The binder, an antibody Fv, covered a largely helical surface of a Costars domain-containing protein from Rhizoctonia solani, where a hydrophobic patch adjoined a run of charged and polar side chains.

Target sequence: MVNTEKEVELLKKEIKRLGEKPPAGQPGIAVVKFGKLVLDERVNNTFEALNNTLRSAKRKGVLTFQGEMLLQGAHNNVDVVLLQDESNEQ

Starting design: VH: QVQLVQSGAEVKKPGSSVKVSCKAFGGSFKAKSTSWVRQAPGQGLEWMGRIVHFFGLANYAQKFQGRVTLIADKSTNTAYMELSSLRSEDTAVYYCAGYFRRSGQPGSYIWGQGTMVTVSS VL: DIQMTQSPSSLSASVGDRVTITCRASQGIDDDLAWYQQKPEKAPKSLIYAADNLESGVPSRFSGSGSGTDFTLTISSLQPEDFATYYCQQYSSSPYTFGGGTKVEIK

All structures and binding effects described here were predicted by computation, not measured. Numbering is sequential along each chain, and residues without a heavy-chain or light-chain label belong to the target. Each variant was made from, and compared with, the parent sequence, meaning the best design up to that point.

## Variant 1

The heavy-chain mutations F55Y, L57Y and A58P altered the CDR-H2 loop. Heavy-chain Phe55 and Leu57 had both packed against target Phe34 and Val38, the latter also against Leu39, which heavy-chain Ala58 only grazed. Predicted affinity decreased sharply, and no reliable complex was obtained. Added hydroxyls and bulk may have suited the hydrophobic patch poorly, or proline may have distorted the loop.

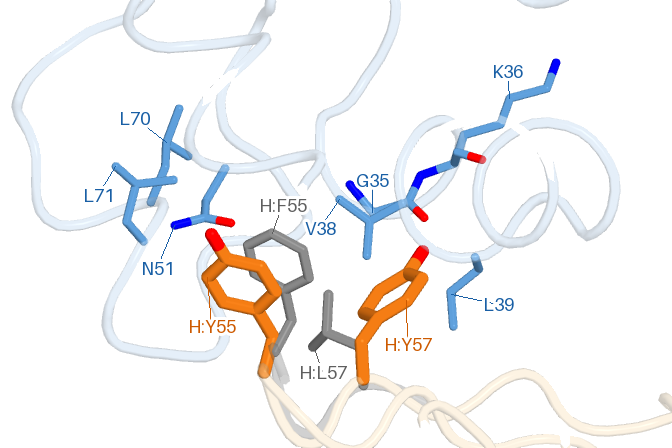
Heavy-chain F55Y and L57Y overlaid on the parent pose near target Val38, Leu39 and Leu71, with old side chains gray, new ones orange and target residues blue. Each close-up shows one of several predicted models, with close polar atoms joined by dashes; the text follows the consensus of the predictions, so the two can differ.

## Variant 2

Light-chain D31I replaced a residue without a persistent contact, and light-chain Y91N replaced a ring resting on target Glu41. The pair was predicted to make the binder stickier, and this became the parent sequence. Light-chain Asn91 still packed against Glu41 and light-chain Ile31 brushed Arg42, while heavy-chain Arg50 lost its salt bridge to Glu41. These contacts did not explain the gain, and neither mutation could be credited alone.

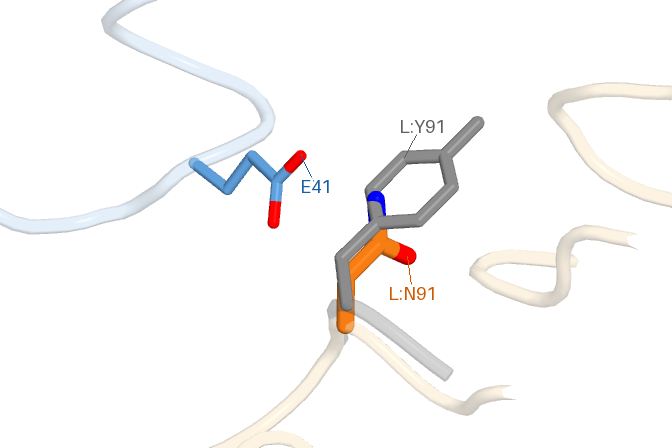
Light-chain Y91N beside target Glu41.

## Variant 3

Heavy-chain K32E, R50L and F54P were combined. The lysine had hydrogen-bonded to the backbone of target Asn44 and Phe47, the arginine to that of Leu39, and the phenylalanine had packed against Asn51. The variant was predicted to lose much affinity and could not be placed dependably on the target. Removing two hydrogen-bond donors while stiffening a loop was plausibly too disruptive.

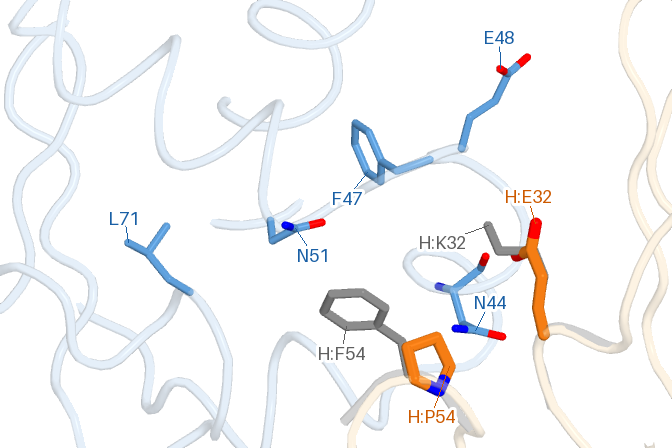
Heavy-chain K32E and F54P overlaid on the parent pose near target Asn44, Phe47, Glu48 and Asn51.

## Variant 4

Heavy-chain S103R and G104R changed two CDR-H3 residues that hydrogen-bonded to target Glu48, the glycine through its backbone. Carrying both, the binder was impaired in predicted binding. Neither arginine kept a stable contact, and heavy-chain Arg101 lost its bond to the Thr46 backbone. Despite their complementary charge, the long side chains apparently could not reproduce the close approach of the small ones.

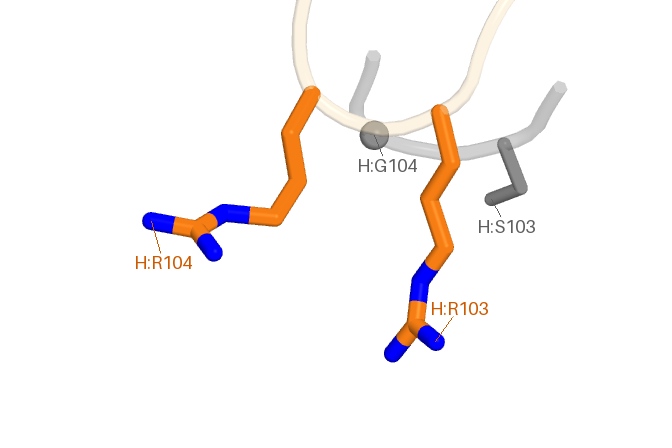
Heavy-chain S103R and G104R, with the parent overlaid on the variant's pose and no target residue near enough to draw.

## Variant 5

Heavy-chain R101S shortened a side chain that hydrogen-bonded to the backbone of target Asn45 and Thr46 and lay against Glu48. The variant was expected to bind worse. The serine made no lasting contact, and the bond from heavy-chain Gly104 to Glu48 also disappeared. Arginine's reach and multiple donors probably held this part of the loop against the target.

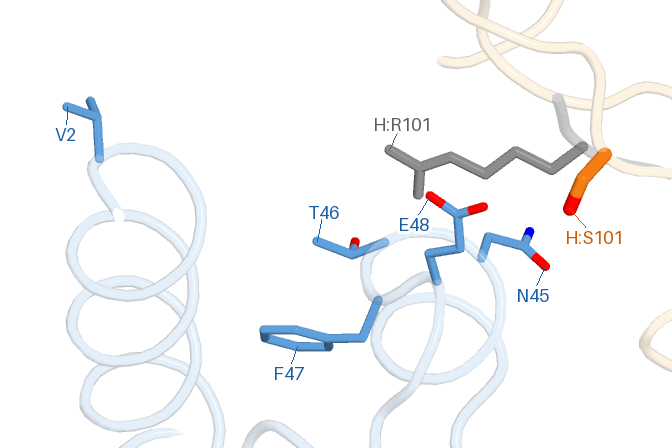
Heavy-chain R101S near target Asn45, Thr46, Phe47 and Glu48.

## Variant 6

Heavy-chain L57Y and S103Y placed tyrosines where leucine had packed against target Val38, Leu39 and Asn76 and serine had bonded to Glu48. The computed effect was strongly detrimental, and the binding mode was uncertain. Either ring may have crowded its site. L57Y had also been present in variant 1, but was not isolated in either case.

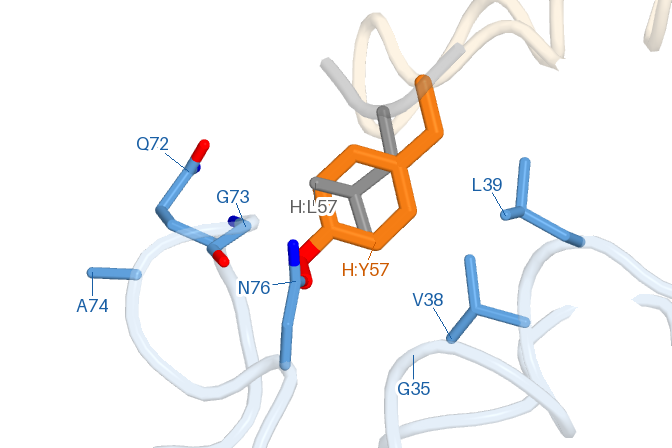
Heavy-chain L57Y near target Val38, Leu39 and Asn76.

## Variant 7

Heavy-chain L57P was joined by light-chain D30N and D32R. The leucine had contacted the hydrophobic patch, and both aspartates had formed salt bridges with target Arg42. Predicted affinity decreased, and the binder adopted a different pose.

Heavy-chain Pro57 had no consistent partner. Light-chain Asn30 hydrogen-bonded to Glu20, while light-chain Arg32 formed a salt bridge with Glu20 and bonded to the backbone of Arg17 and Gly19, but sat near the like-charged Lys36. The new contacts seemingly did not compensate for those given up.

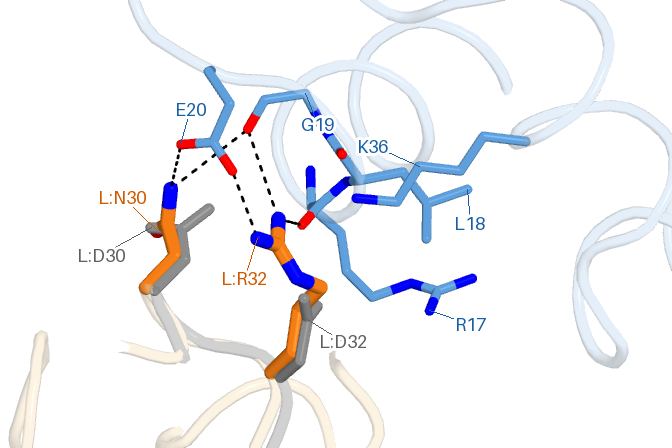
Light-chain D32R and D30N near target Arg17, Gly19, Glu20 and Lys36, with the parent overlaid on the variant's pose.

## Variant 8

Heavy-chain L57I and Y99P were combined with light-chain D32R, altering residues that contacted the hydrophobic patch, target Asn45 and target Arg42, respectively. The mutations rendered the binder far less sticky in the prediction, with no trustworthy pose. A positive charge facing Arg42 and a proline in CDR-H3 were both plausible causes, although the change in side-chain branching could also have contributed.

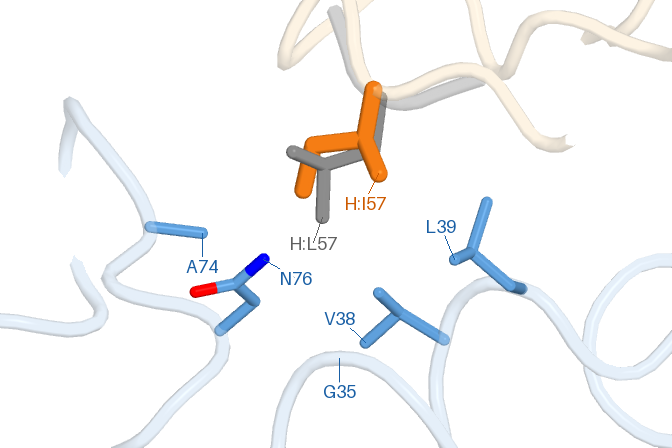
Heavy-chain L57I overlaid on the parent pose near target Val38, Leu39 and Asn76.

## Variant 9

Heavy-chain S103I alone replaced the serine bonded to target Glu48. The variant was predicted to lose affinity. Isoleucine found no regular partner, and the bonds from heavy-chain Arg101 to Thr46 and heavy-chain Gly104 to Glu48 were lost too. Together with variants 4 and 6, this suggested that a small polar residue here supported the neighboring hydrogen bonds.

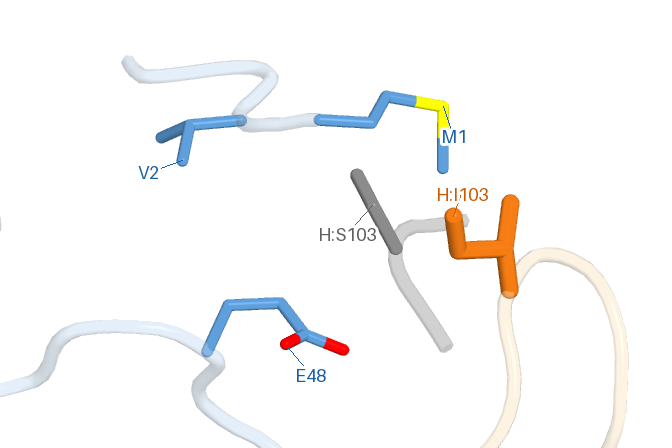
Heavy-chain S103I near target Met1, Val2 and Glu48.

## Variant 10

Heavy-chain K32L removed the amine that bonded to the backbone of target Asn44 and Phe47. With this mutation, modelled binding was impaired. Leucine made only glancing contact with Asn44, presumably because a shorter, nonpolar side chain had nothing to offer the backbone carbonyls.

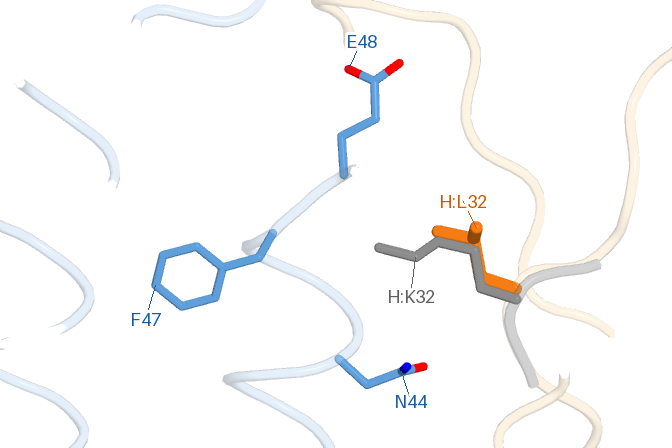
Heavy-chain K32L near target Asn44, Phe47 and Glu48.

## Variant 11

Heavy-chain V52Y and Y99T enlarged a residue packed against target Leu39 and Asn44 and shrank one packed against Asn45. The variant was expected to bind much worse, and no well-defined complex emerged. Crowding at the first site, lost packing at the second, or both could have been responsible.

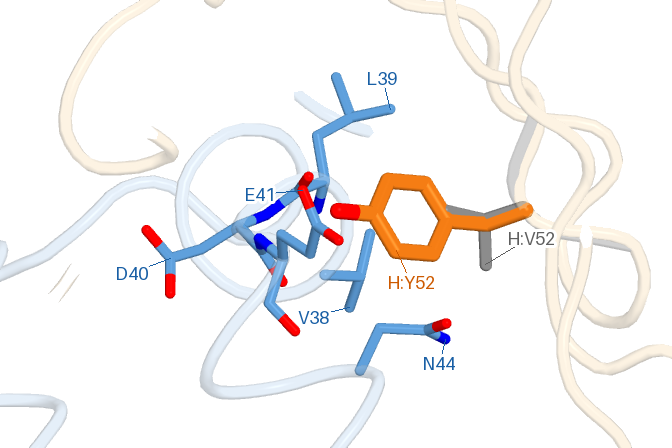
Heavy-chain V52Y overlaid on the parent pose near target Leu39, Glu41 and Asn44.

## Variant 12

Heavy-chain R50Y replaced an arginine that bonded to the backbone of target Leu39 and lay against Glu41. The computed effect was beneficial, and the variant became the parent sequence.

The pose shifted, and the tyrosine hydrogen-bonded to the backbone of both Leu39 and Glu41 while packing against Asp40 and Glu41. Heavy-chain Ser33 gained a bond to Glu41, and heavy-chain Val52 left Leu39. Heavy-chain Lys32 traded its earlier bonds for one from its own backbone to Asn44, plus packing on Asn45. With the arginine's salt bridge already gone, a flat ring bearing a hydroxyl probably fitted this site better.

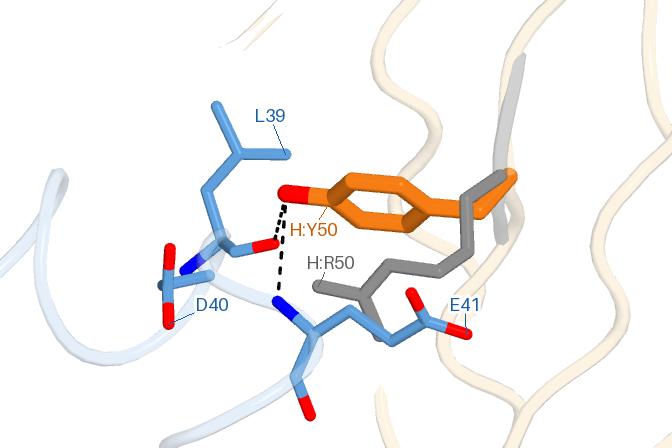
Heavy-chain R50Y near target Leu39, Asp40 and Glu41, with the parent overlaid on the variant's pose.

## Variant 13

Heavy-chain K32N and Y50F changed the lysine contacting target Asn44 and Asn45 and removed the hydroxyl bonded to the Leu39 and Glu41 backbone. Predicted affinity fell steeply, and the pose could not be assigned with confidence. The missing hydroxyl was a plausible cause, but replacing the lysine had been costly on its own in variant 10.

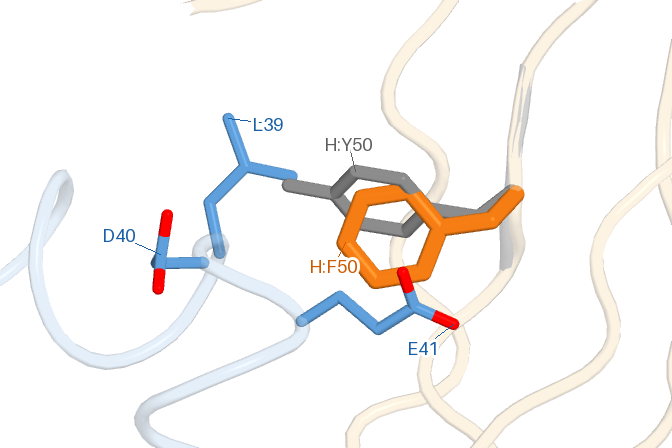
Heavy-chain Y50F overlaid on the parent pose near target Leu39, Asp40 and Glu41.

## Variant 14

Heavy-chain K30I and L57N were combined with light-chain S92T. The lysine had no persistent contact, the leucine packed against target Val38, Leu39 and Gln72, and the serine's backbone bonded to Arg17. The set was predicted to make the binder stickier and was carried forward as the parent sequence.

Heavy-chain Asn57 packed against Leu39 and hydrogen-bonded to its backbone, while heavy-chain Tyr50 gave up that bond and its Asp40 contact. Heavy-chain Phe55 gained packing on Leu39. Light-chain Thr92 kept the Arg17 bond, and heavy-chain Ile30 made no stable contact. The asparagine, a compact donor, offered the most evident explanation, but was not tested alone.

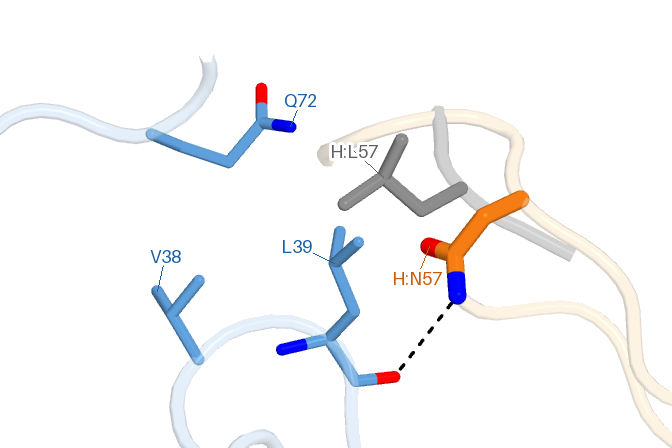
Heavy-chain L57N near target Val38, Leu39 and Gln72.

## Variant 15

Heavy-chain Y109E replaced a tyrosine hydrogen-bonded to target Glu41. The variant was predicted to suffer a large loss of affinity. The new glutamate formed no lasting contact, probably because a donor had been exchanged for a negative charge that Glu41 would repel.

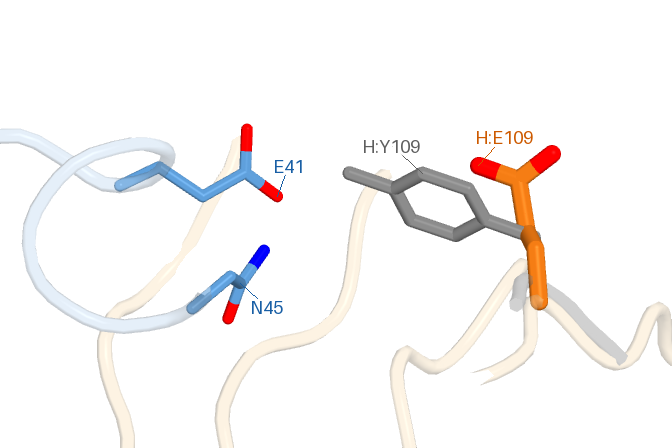
Heavy-chain Y109E near target Glu41 and Asn45.

## Variant 16

Heavy-chain A31I and light-chain S94A altered two residues with no regular target contact. Carrying both, the binder was essentially unchanged in predicted binding, and the parent sequence was retained. Neither new residue engaged the target. Heavy-chain Lys32 gained a bond to the Asn44 backbone and heavy-chain Tyr50 lost its bond to the Glu41 backbone, changes that may have offset each other.

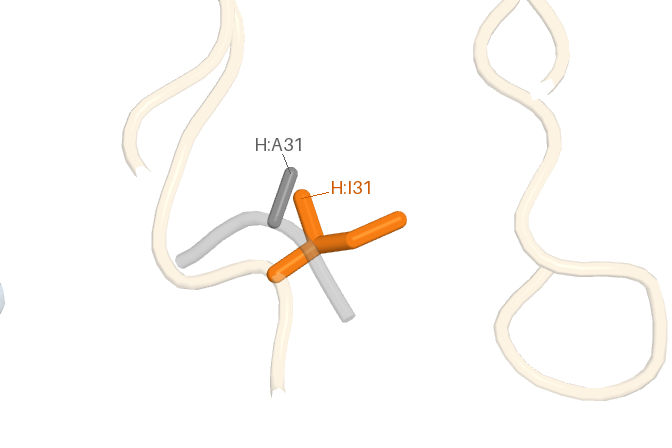
Heavy-chain A31I, with no target residue near enough to draw.

## Variant 17

Heavy-chain S108K introduced a positive charge at a CDR-H3 position that lacked a stable contact. The variant was expected to bind about equally, and the parent sequence was kept. The lysine likewise found no partner, so its charge presumably contributed little.

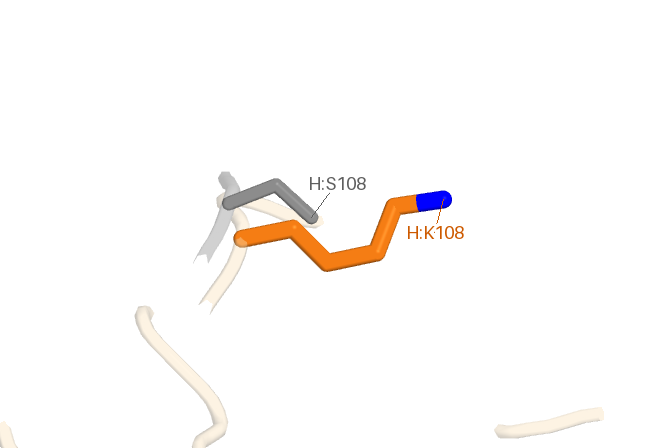
Heavy-chain S108K, with no target residue within drawing range.

## Variant 18

Heavy-chain Y50N and F55I removed two rings, the first packed against target Glu41 and bonded to its backbone, the second packed against Val38, Leu39 and Gln72. The computed effect was strongly detrimental.

The pose shifted. The asparagine touched Glu41 without the hydrogen bond, and the isoleucine no longer reached Gln72. The bonds from heavy-chain Lys32 to Asn44 and heavy-chain Ser35 to Glu41 were also lost. One or both rings probably helped seat the binder for these neighboring interactions.

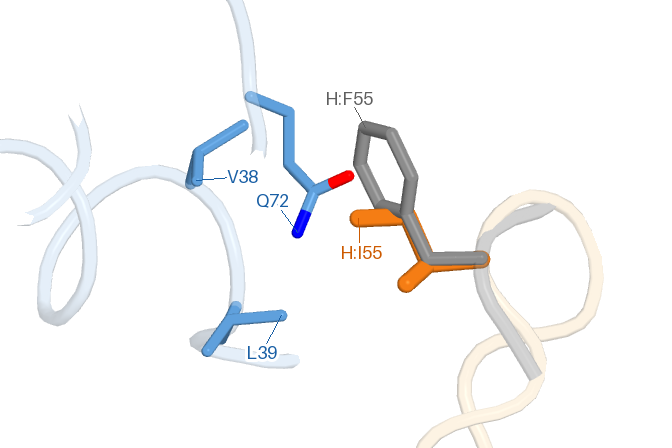
Heavy-chain F55I near target Val38, Leu39 and Gln72.

## Final design and preferences of the target

The best design was variant 14, carrying heavy-chain K30I, R50Y and L57N and light-chain D31I, Y91N and S92T. It was predicted to bind far better than the starting design, with a confidently modelled interface.

Final design: VH: QVQLVQSGAEVKKPGSSVKVSCKAFGGSFIAKSTSWVRQAPGQGLEWMGYIVHFFGNANYAQKFQGRVTLIADKSTNTAYMELSSLRSEDTAVYYCAGYFRRSGQPGSYIWGQGTMVTVSS VL: DIQMTQSPSSLSASVGDRVTITCRASQGIDIDLAWYQQKPEKAPKSLIYAADNLESGVPSRFSGSGSGTDFTLTISSLQPEDFATYYCQQNTSSPYTFGGGTKVEIK

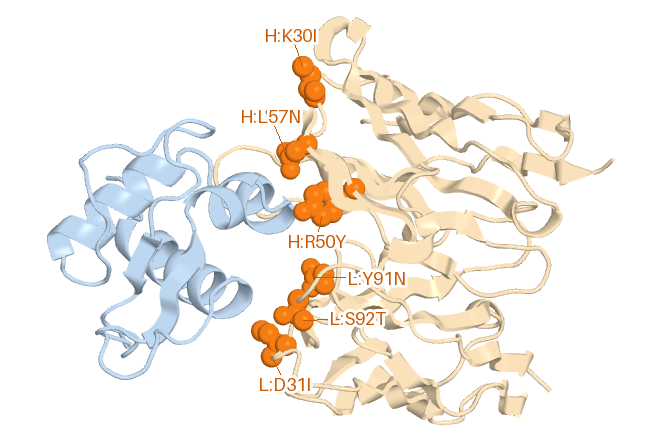
The final complex, with the target pale blue, the binder pale orange and side chains that differ from the start as orange spheres.

The predictions favored surrounding target Glu41 with neutral hydrogen-bond donors: heavy-chain Ser33, Ser35 and Tyr109 for its side chain, and heavy-chain Tyr50 for its backbone. At the Val38 and Leu39 patch, the preferred design combined the ring of heavy-chain Phe55 with the compact, polar heavy-chain Asn57, beside a small heavy-chain Val52. From Asn44 to Glu48, the predictions favored the long, basic heavy-chain Lys32 and Arg101 and a small hydroxyl at heavy-chain Ser103, with heavy-chain Tyr99 packed against Asn45. Light-chain Asp30 and Asp32 supplied negative charge for target Lys13, the latter also for Arg42, while the backbone of light-chain Asn91 and Thr92 bonded to Arg42 and Arg17, respectively.

The predictions disfavored an acid at heavy-chain position 109, larger residues at heavy-chain position 103, and replacement of heavy-chain Lys32 or Arg101. On the weaker evidence of combined mutations, they also disfavored prolines in the contacting loops, tyrosine at heavy-chain position 52 or 57, loss of the heavy-chain Tyr50 hydroxyl or Phe55 ring, and a positive charge at light-chain position 32.